The target is a DUF3850 domain-containing protein from Clostridium.

Target sequence: MEYKLNISEKDFNDIYFGRKKFLVRNDNIDFKIGDILILKEYENEKYTGNIMHRVITYIENNNAYLKEDFLILGIAEISKLYT

Starting nanobody, numbered sequentially rather than by an antibody scheme: QVKLQESGGGLVQPGESLTLSCAVSVRDLSKLQFGWYRQAPGKQREMVASILRNSNTNYLDSVKGRFTVSRDNTKNTVKLQMNSLKPEDTAIYYCNAILSTEERDDEYWGQGTQVTVSS

Backbone model:
Amino acid sequence: MEYKLNISEKDFNDIYFGRKKFLVRNDNIDFKIGDILILKEYENEKYTGNIMHRVITYIENNNAYLKEDFLILGIAEISKLYT
Amino acid sequence: QVKLQESGGGLVQPGESLTLSCAVSVRDLSKLQFGWYRQAPGKQREMVASILRNSNTNYLDSVKGRFTVSRDNTKNTVKLQMNSLKPEDTAIYYCNAILSTEERDDEYWGQGTQVTVSS
Repeated sequence: MEYKLNISEKDFNDIYFGRKKFLVRNDNIDFKIGDILILKEYENEKYTGNIMHRVITYIENNNAYLKEDFLILGIAEISKLYT
Repeated sequence: QVKLQESGGGLVQPGESLTLSCAVSVRDLSKLQFGWYRQAPGKQREMVASILRNSNTNYLDSVKGRFTVSRDNTKNTVKLQMNSLKPEDTAIYYCNAILSTEERDDEYWGQGTQVTVSS
């Protein structure tokens, strides 16, 4: 599955530069490992035009320190095949 | 529709440099983000470098410090400067462009240019 997610400028930069390898979300979406995230950068509710793709590699949703309906998505770079 | 044409590939010795160019069929590059990808035979295509609309850049770890991506809006080109080339850099290199708006996301690829670094 592919999902378009709006993320903040700070999260976009931290993920783009490799400092952050996860997202904390409450989108009410049944995410699966292997799903593709199309991450779109928003600043003050405006789309900046910056976009990147990540694959979900891990899902944490049963953790006493998370608020109800929140989850952590572990994400990684994806390779593209030439076809 | 955006068309991409790579050039600048060739055969070089280890330690040498090449500059790849990607000609872009638009007048204004500022709405596009670009990437350089490479694919060696039998391997998956991998991102080597990217340049965002705001000109932020990032690189594959194994090329960081050796490769530099840039764009020239006056010449409608995107370049990849490749220094200190190694045999493992041998691949077909592809230019990629993404036009992304609130209404659509369009992705474009060039045909590729071969880079061969002799062993």

All structures and binding outcomes here are computed predictions, not measurements.

What happens with T57S, which removes a methyl group in the nanobody's CDR2 loop?

Result: The mutation is predicted to boost binding. Threonine and serine both just graze the target's Tyr16 and Phe17, and elsewhere the binder's Gln44 loses its contact with target Leu81. The contacts don't explain the gain. T57S is carried forward, and each trial builds on the best design so far.

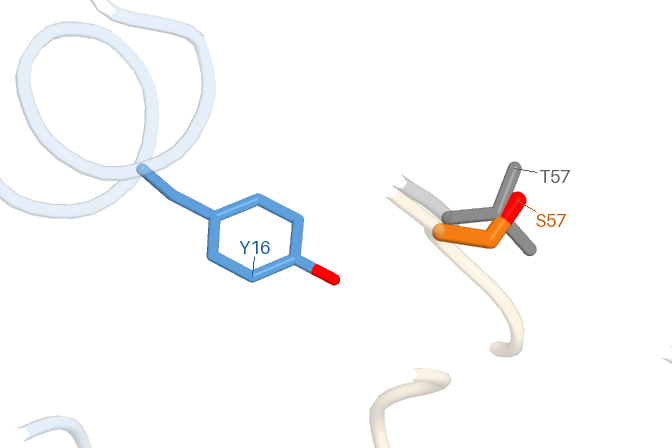
T57S beside target Tyr16, with the old side chain in gray, the new one in orange and target residues in blue. These views use one predicted model apiece and draw its polar contacts as dashes; the description keeps to bonds found in a majority of the models.

How does N54T, also in CDR2, affect binding?

Result: Predicted affinity decreases. The binder's Asn54 only brushes target Asn50, whereas threonine forms a hydrogen bond with it. That extra bond does not translate into a better design, perhaps because the loop prefers asparagine, which is often at home in turns. Asn54 stays.

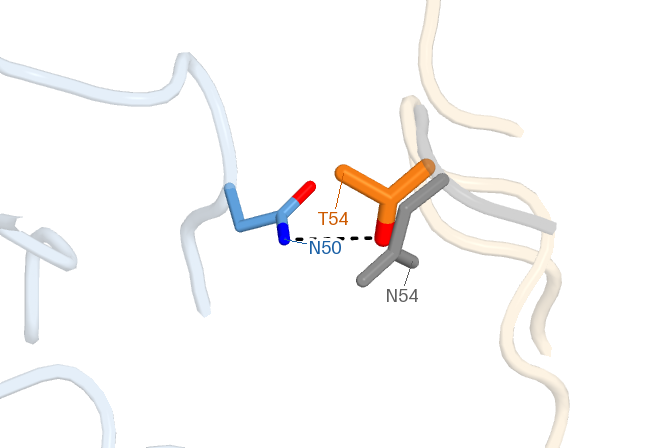
N54T with target Asn50.

What does an aromatic ring do at CDR2 position 56, with N56Y?

Result: Predicted affinity is about the same. Like the asparagine, the tyrosine rests against target Phe17, and it also makes a backbone hydrogen bond with target Tyr16. Meanwhile, the binder's Leu52 loses contact with target Phe12, so gains and losses may cancel. The mutation is not kept.

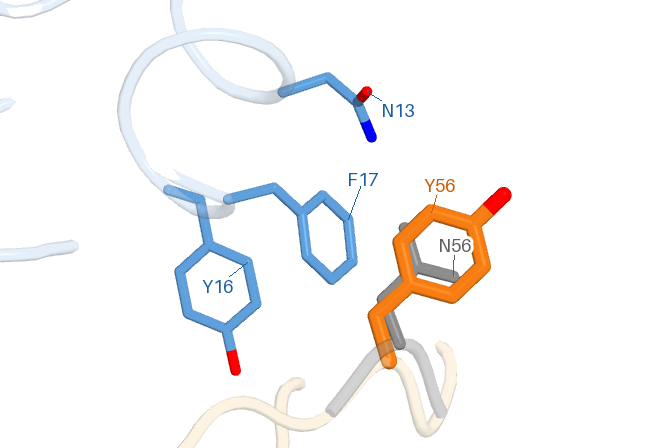
N56Y with target Asn13, Tyr16 and Phe17.

In CDR3, what follows when I98N swaps a hydrophobic side chain for a polar one?

Result: There is no clear change in predicted binding. The binder's Ile98 lies against target Ile51, while asparagine instead hydrogen-bonds to target Tyr16. The nanobody also docks differently, so this says little about whether asparagine suits the original hydrophobic contact. Ile98 is retained.

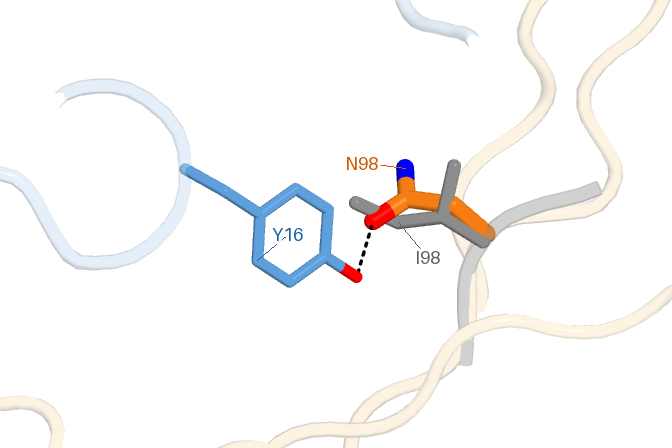
I98N with target Tyr16, the old binder superimposed on the new pose.

How does the design respond to S100D, a new negative charge in CDR3?

Result: The predicted loss is large. The binder's Ser100 hydrogen-bonds to target Tyr47 and nestles against both that residue and target Ile51. Aspartate keeps these contacts and adds a backbone hydrogen bond with Tyr47 and a salt bridge to target Lys40. However, Lys40 loses its backbone hydrogen bond with binder Thr101 and its salt bridge with binder Asp105. The new side chain seems to disrupt an existing network, and serine stays.

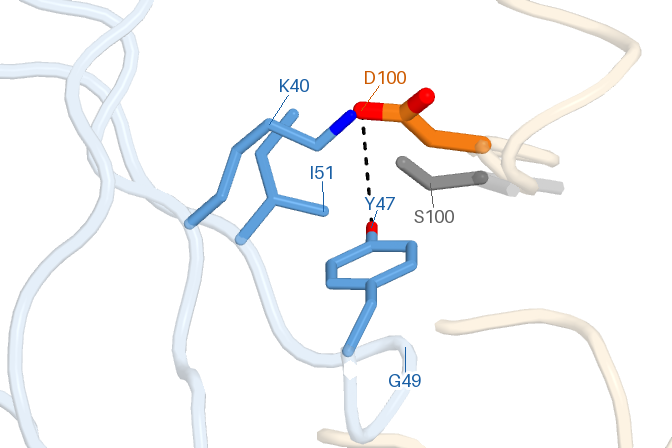
S100D with target Lys40, Tyr47, Gly49 and Ile51.

What about reversing a CDR3 charge with E102R?

Result: This is predicted to diminish binding sharply. The binder's Glu102 sits against target Tyr47, but the arginine variant cannot be placed reliably on the target, so its contacts are unknown. One possibility is that a long, positive side chain is unwelcome on a loop that engages target Lys4 and Lys40. Glu102 is kept.

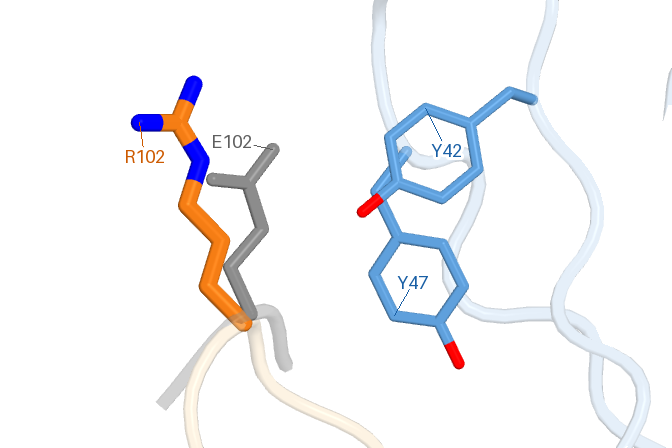
E102R with target Tyr42 and Tyr47, the variant overlaid on the earlier design's pose.

What does S100Y do, bringing a ring to this CDR3 position?

Result: Predicted affinity decreases steeply. Tyrosine leans on target Tyr47 and Gly49, but gives up serine's hydrogen bond to Tyr47 and its contact with target Ile51. The binder's Asp105 also loses its salt bridge to target Lys4. As with aspartate, a larger side chain appears to unsettle the neighboring CDR3 contacts, and the mutation is dropped.

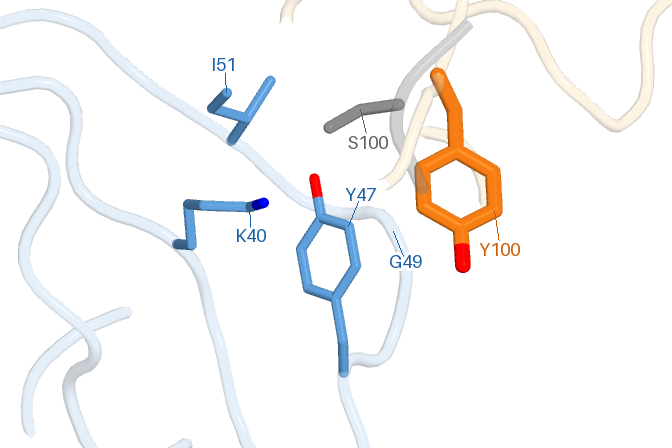
S100Y with target Lys40, Tyr47, Gly49 and Ile51.

Back in CDR2, how does N54H compare?

Result: It brings a predicted loss. Asparagine makes only glancing contact with target Asn50, and histidine does little more, skimming target Thr48 and Asn50. The binder's Gln33 also stops resting against target Ile51. With both threonine and histidine faring worse, asparagine may matter more for loop shape than for direct contact. It remains in place.

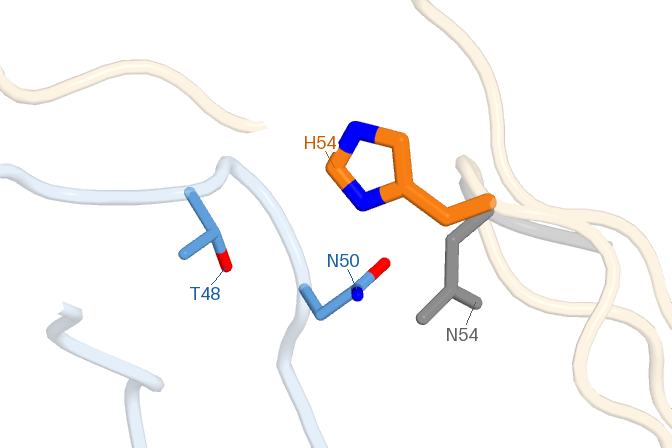
N54H with target Thr48 and Asn50.

What is the effect of L52Y in CDR2?

Result: A large loss of binding is predicted. The binder's Leu52 fits against target Phe12, Tyr16 and Asn50, where an aliphatic side chain can cover aromatic surface. With tyrosine, no dependable binding arrangement emerges. The longer, rigid ring may be a poor match for the space, and leucine stays.

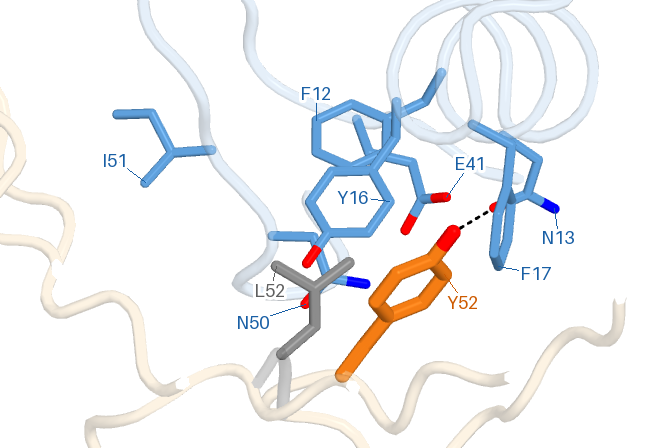
L52Y with target Phe12, Asn13, Tyr16, Phe17, Glu41, Asn50 and Ile51.

How does S100F, an aromatic ring without a hydroxyl, fare in CDR3?

Result: Predicted affinity again decreases sharply. Phenylalanine touches target Tyr47 and Gly49, losing serine's hydrogen bond to Tyr47 and its contact with target Ile51. Binder Thr101 loses its backbone hydrogen bond with target Lys40, and binder Glu102 comes away from Tyr47. Every replacement tried here is larger than serine and costs contacts nearby, which suggests the site needs a small residue. Ser100 is retained.

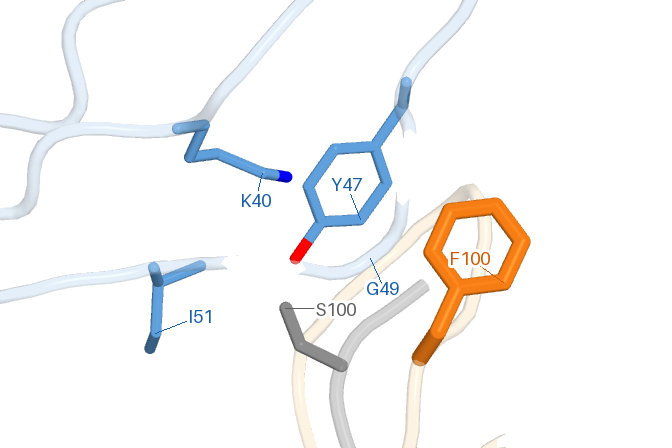
S100F with target Lys40, Tyr47, Gly49 and Ile51.

What comes of I51V, which shortens the nanobody's own Ile51 in CDR2?

Result: Predicted binding is essentially unchanged. Both isoleucine and valine make only marginal contact with target Tyr16. The two are hydrophobic and similarly branched, so either probably serves here. The best design so far keeps its isoleucine.

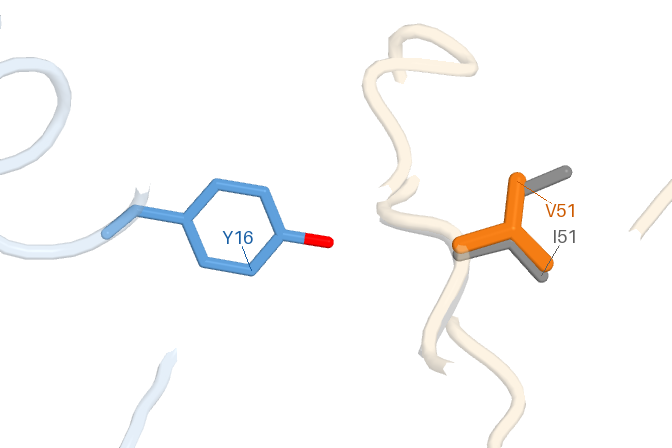
The binder's I51V mutation with target Tyr16.

What happens when E107D shortens an acidic side chain in CDR3?

Result: Predicted affinity increases. Although the binder's Glu107 forms a salt bridge with target Lys80 in the starting model, it has no persistent target contact in the best design so far, and neither does the aspartate. Elsewhere, binder Gln33 stops resting against target Ile51. Nothing in these contacts accounts for the gain. E107D is carried forward alongside T57S.

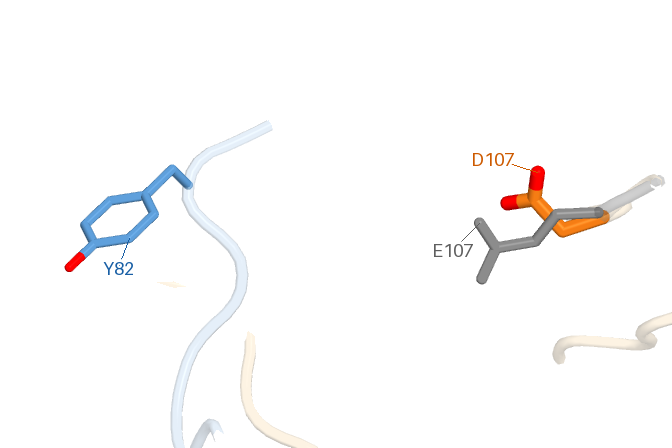
E107D with target Tyr82.

How does L29F, a larger hydrophobic residue in CDR1, affect the design?

Result: The mutation gives a predicted gain. Neither leucine nor phenylalanine makes lasting contact with the target, so the interface offers no direct explanation. The ring might support CDR1 by fitting better within the nanobody, but that is conjecture. The best design so far becomes T57S+E107D+L29F.

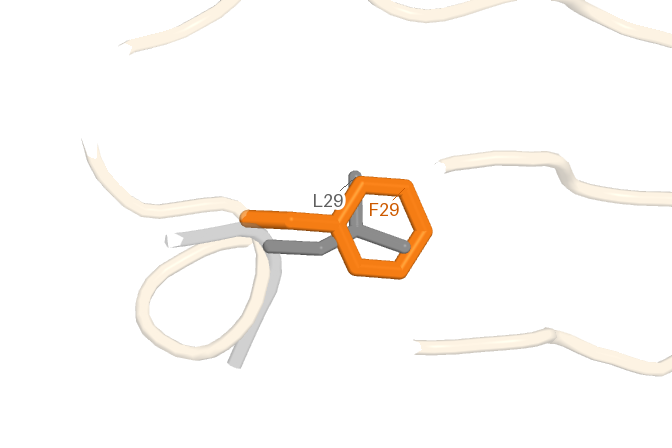
L29F, with no target residue close enough to be drawn.

What does L52H do, placing a polar ring in CDR2?

Result: It is predicted to diminish binding greatly. Leucine contacts target Phe12, Tyr16 and Asn50, whereas the histidine variant has no trustworthy docked structure. Histidine is smaller than tyrosine yet also fares badly, suggesting that leucine's shape and nonpolar character matter as well as its size. The mutation is set aside.

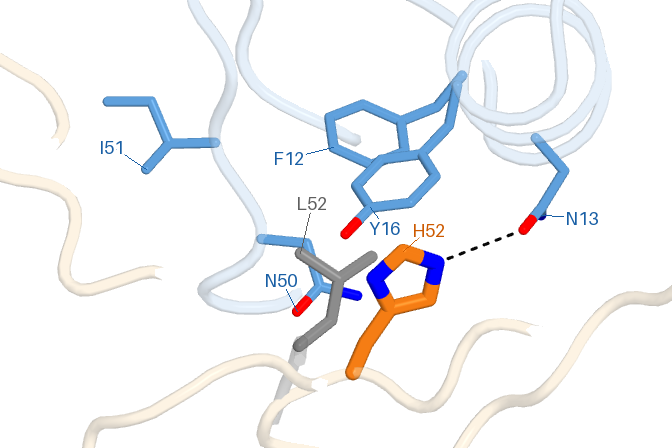
L52H with target Phe12, Asn13, Tyr16, Asn50 and Ile51.

And what of L52P at the same CDR2 position?

Result: Predicted affinity decreases by a wide margin. Once again the model cannot settle on a placement without leucine against target Phe12, Tyr16 and Asn50. Proline is nonpolar, but it has less reach and constrains the backbone. Taken together, the variants suggest that this patch favors leucine's particular length and branching, so Leu52 stays.

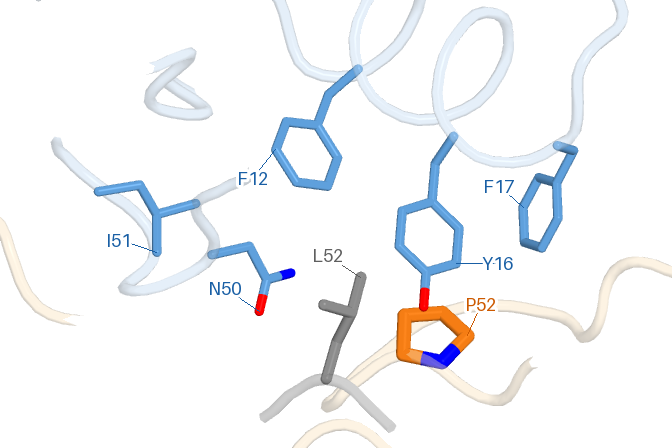
L52P with target Phe12, Tyr16, Phe17, Asn50 and Ile51.

How does CDR3 respond to the added bulk of I98F?

Result: The outcome is a large predicted loss. Phenylalanine keeps isoleucine's contact with target Ile51 and also reaches target His53, but binder Glu102 loses a hydrogen bond to target Tyr42. Since the smaller asparagine is tolerated, albeit with different docking, the ring's bulk may be displacing the loop. Ile98 remains.

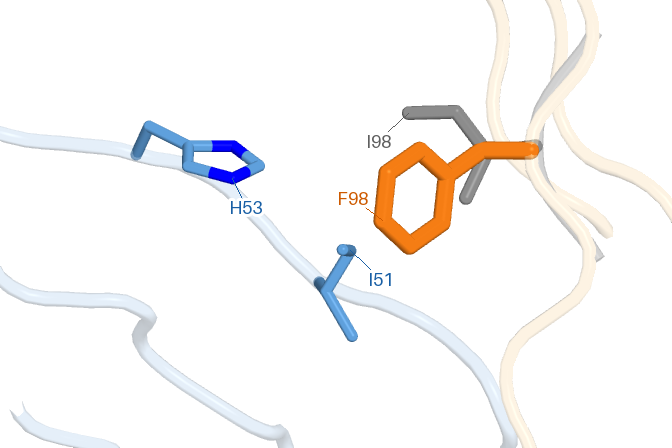
I98F with target Ile51 and His53.

What if S57T restores the original CDR2 residue, now alongside E107D+L29F?

Result: The reversal is predicted to diminish binding. Serine and threonine again sit at the fringe of target Tyr16 and Phe17, with no difference in contacts to explain the outcome. The preference for serine thus holds with or without the other mutations, and Ser57 is kept.

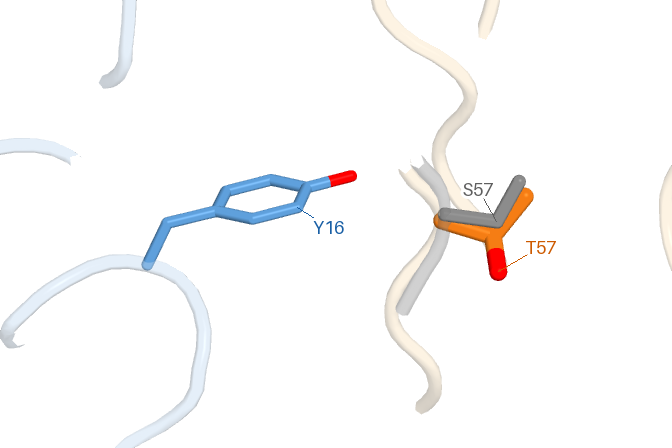
S57T with target Tyr16.

What follows from T101R, which adds a positive charge to CDR3?

Result: Predicted affinity decreases markedly. The binder's Thr101 makes a backbone hydrogen bond with target Lys40, while arginine lacks this bond and merely grazes target Ile51 and His53. Binder Asp105 loses its salt bridge to target Lys4, and binder Gln44 loses contact with target Lys80. As with E102R, a long, positive side chain may sit poorly near the target's lysines. Threonine stays.

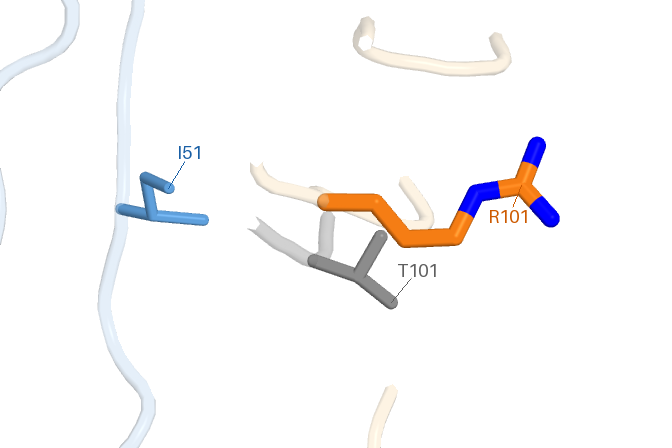
T101R with target Ile51, the old binder superimposed on the new pose.

How does S57F fare, with an aromatic side chain at this CDR2 position?

Result: A loss of binding is predicted. Despite its size, phenylalanine only skims target Tyr16 and Phe17, as serine does. The binder's framework residue Trp109 shifts its contact from target Leu81 to Tyr82, and binder Glu102 loses its hydrogen bond to target Tyr42. Serine outperforms both threonine and phenylalanine, suggesting that extra bulk brings no benefit here. The mutation is not adopted.

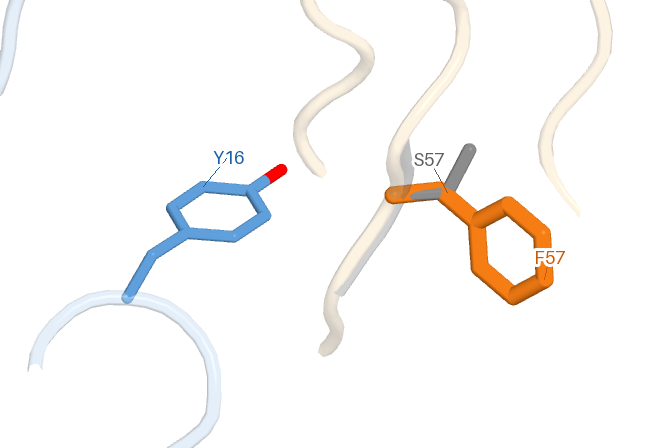
S57F with target Tyr16.

The best design overall is T57S+E107D+L29F, with a large predicted gain over the starting nanobody and a confidently modelled interface.

Final sequence: QVKLQESGGGLVQPGESLTLSCAVSVRDFSKLQFGWYRQAPGKQREMVASILRNSNSNYLDSVKGRFTVSRDNTKNTVKLQMNSLKPEDTAIYYCNAILSTEERDDDYWGQGTQVTVSS

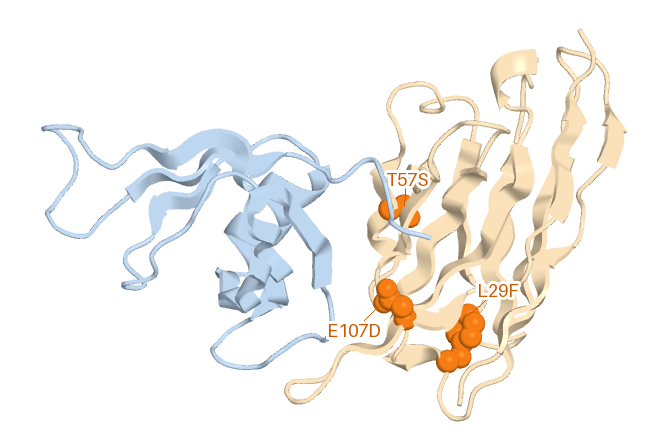
The final complex, with the target in pale blue, the binder in pale orange and side chains that differ from the start as orange spheres.

So what does this target want from a binder? In CDR2, the predictions favor leucine at position 52, set against target Phe12, Tyr16 and Asn50, over tyrosine, histidine or proline. Around it, binder Ser50, Asn56 and Asn58 hydrogen-bond with target Tyr16, and binder Arg53 with target Thr48 and Asn50. Asparagine is preferred at position 54 and serine at 57, while position 56 tolerates tyrosine and position 51 tolerates valine.

In CDR3, the predictions favor isoleucine over an aromatic ring at position 98, beside target Ile51, and a small, neutral serine at 100, hydrogen-bonded to target Tyr47. Binder Thr101 and Asp105 engage target Lys40, with Asp105 also reaching Lys4, and binder Glu102 meets target Tyr42 and Tyr47. Added bulk or charge at position 100 and arginine at 101 or 102 are best avoided.

The modelled interface also includes binder Gln33 bonding to the backbone of target Ile51, and framework residues Tyr37, Gln44, Arg45 and Trp109 along target Lys80 and Leu81, though none of these binder positions is varied here. Overall, the predictions favor preserving the central contacts and making conservative changes outside them, such as Phe29, Ser57 and Asp107. A new hydrogen bond or salt bridge is no guarantee of a predicted gain, especially when it costs an existing one.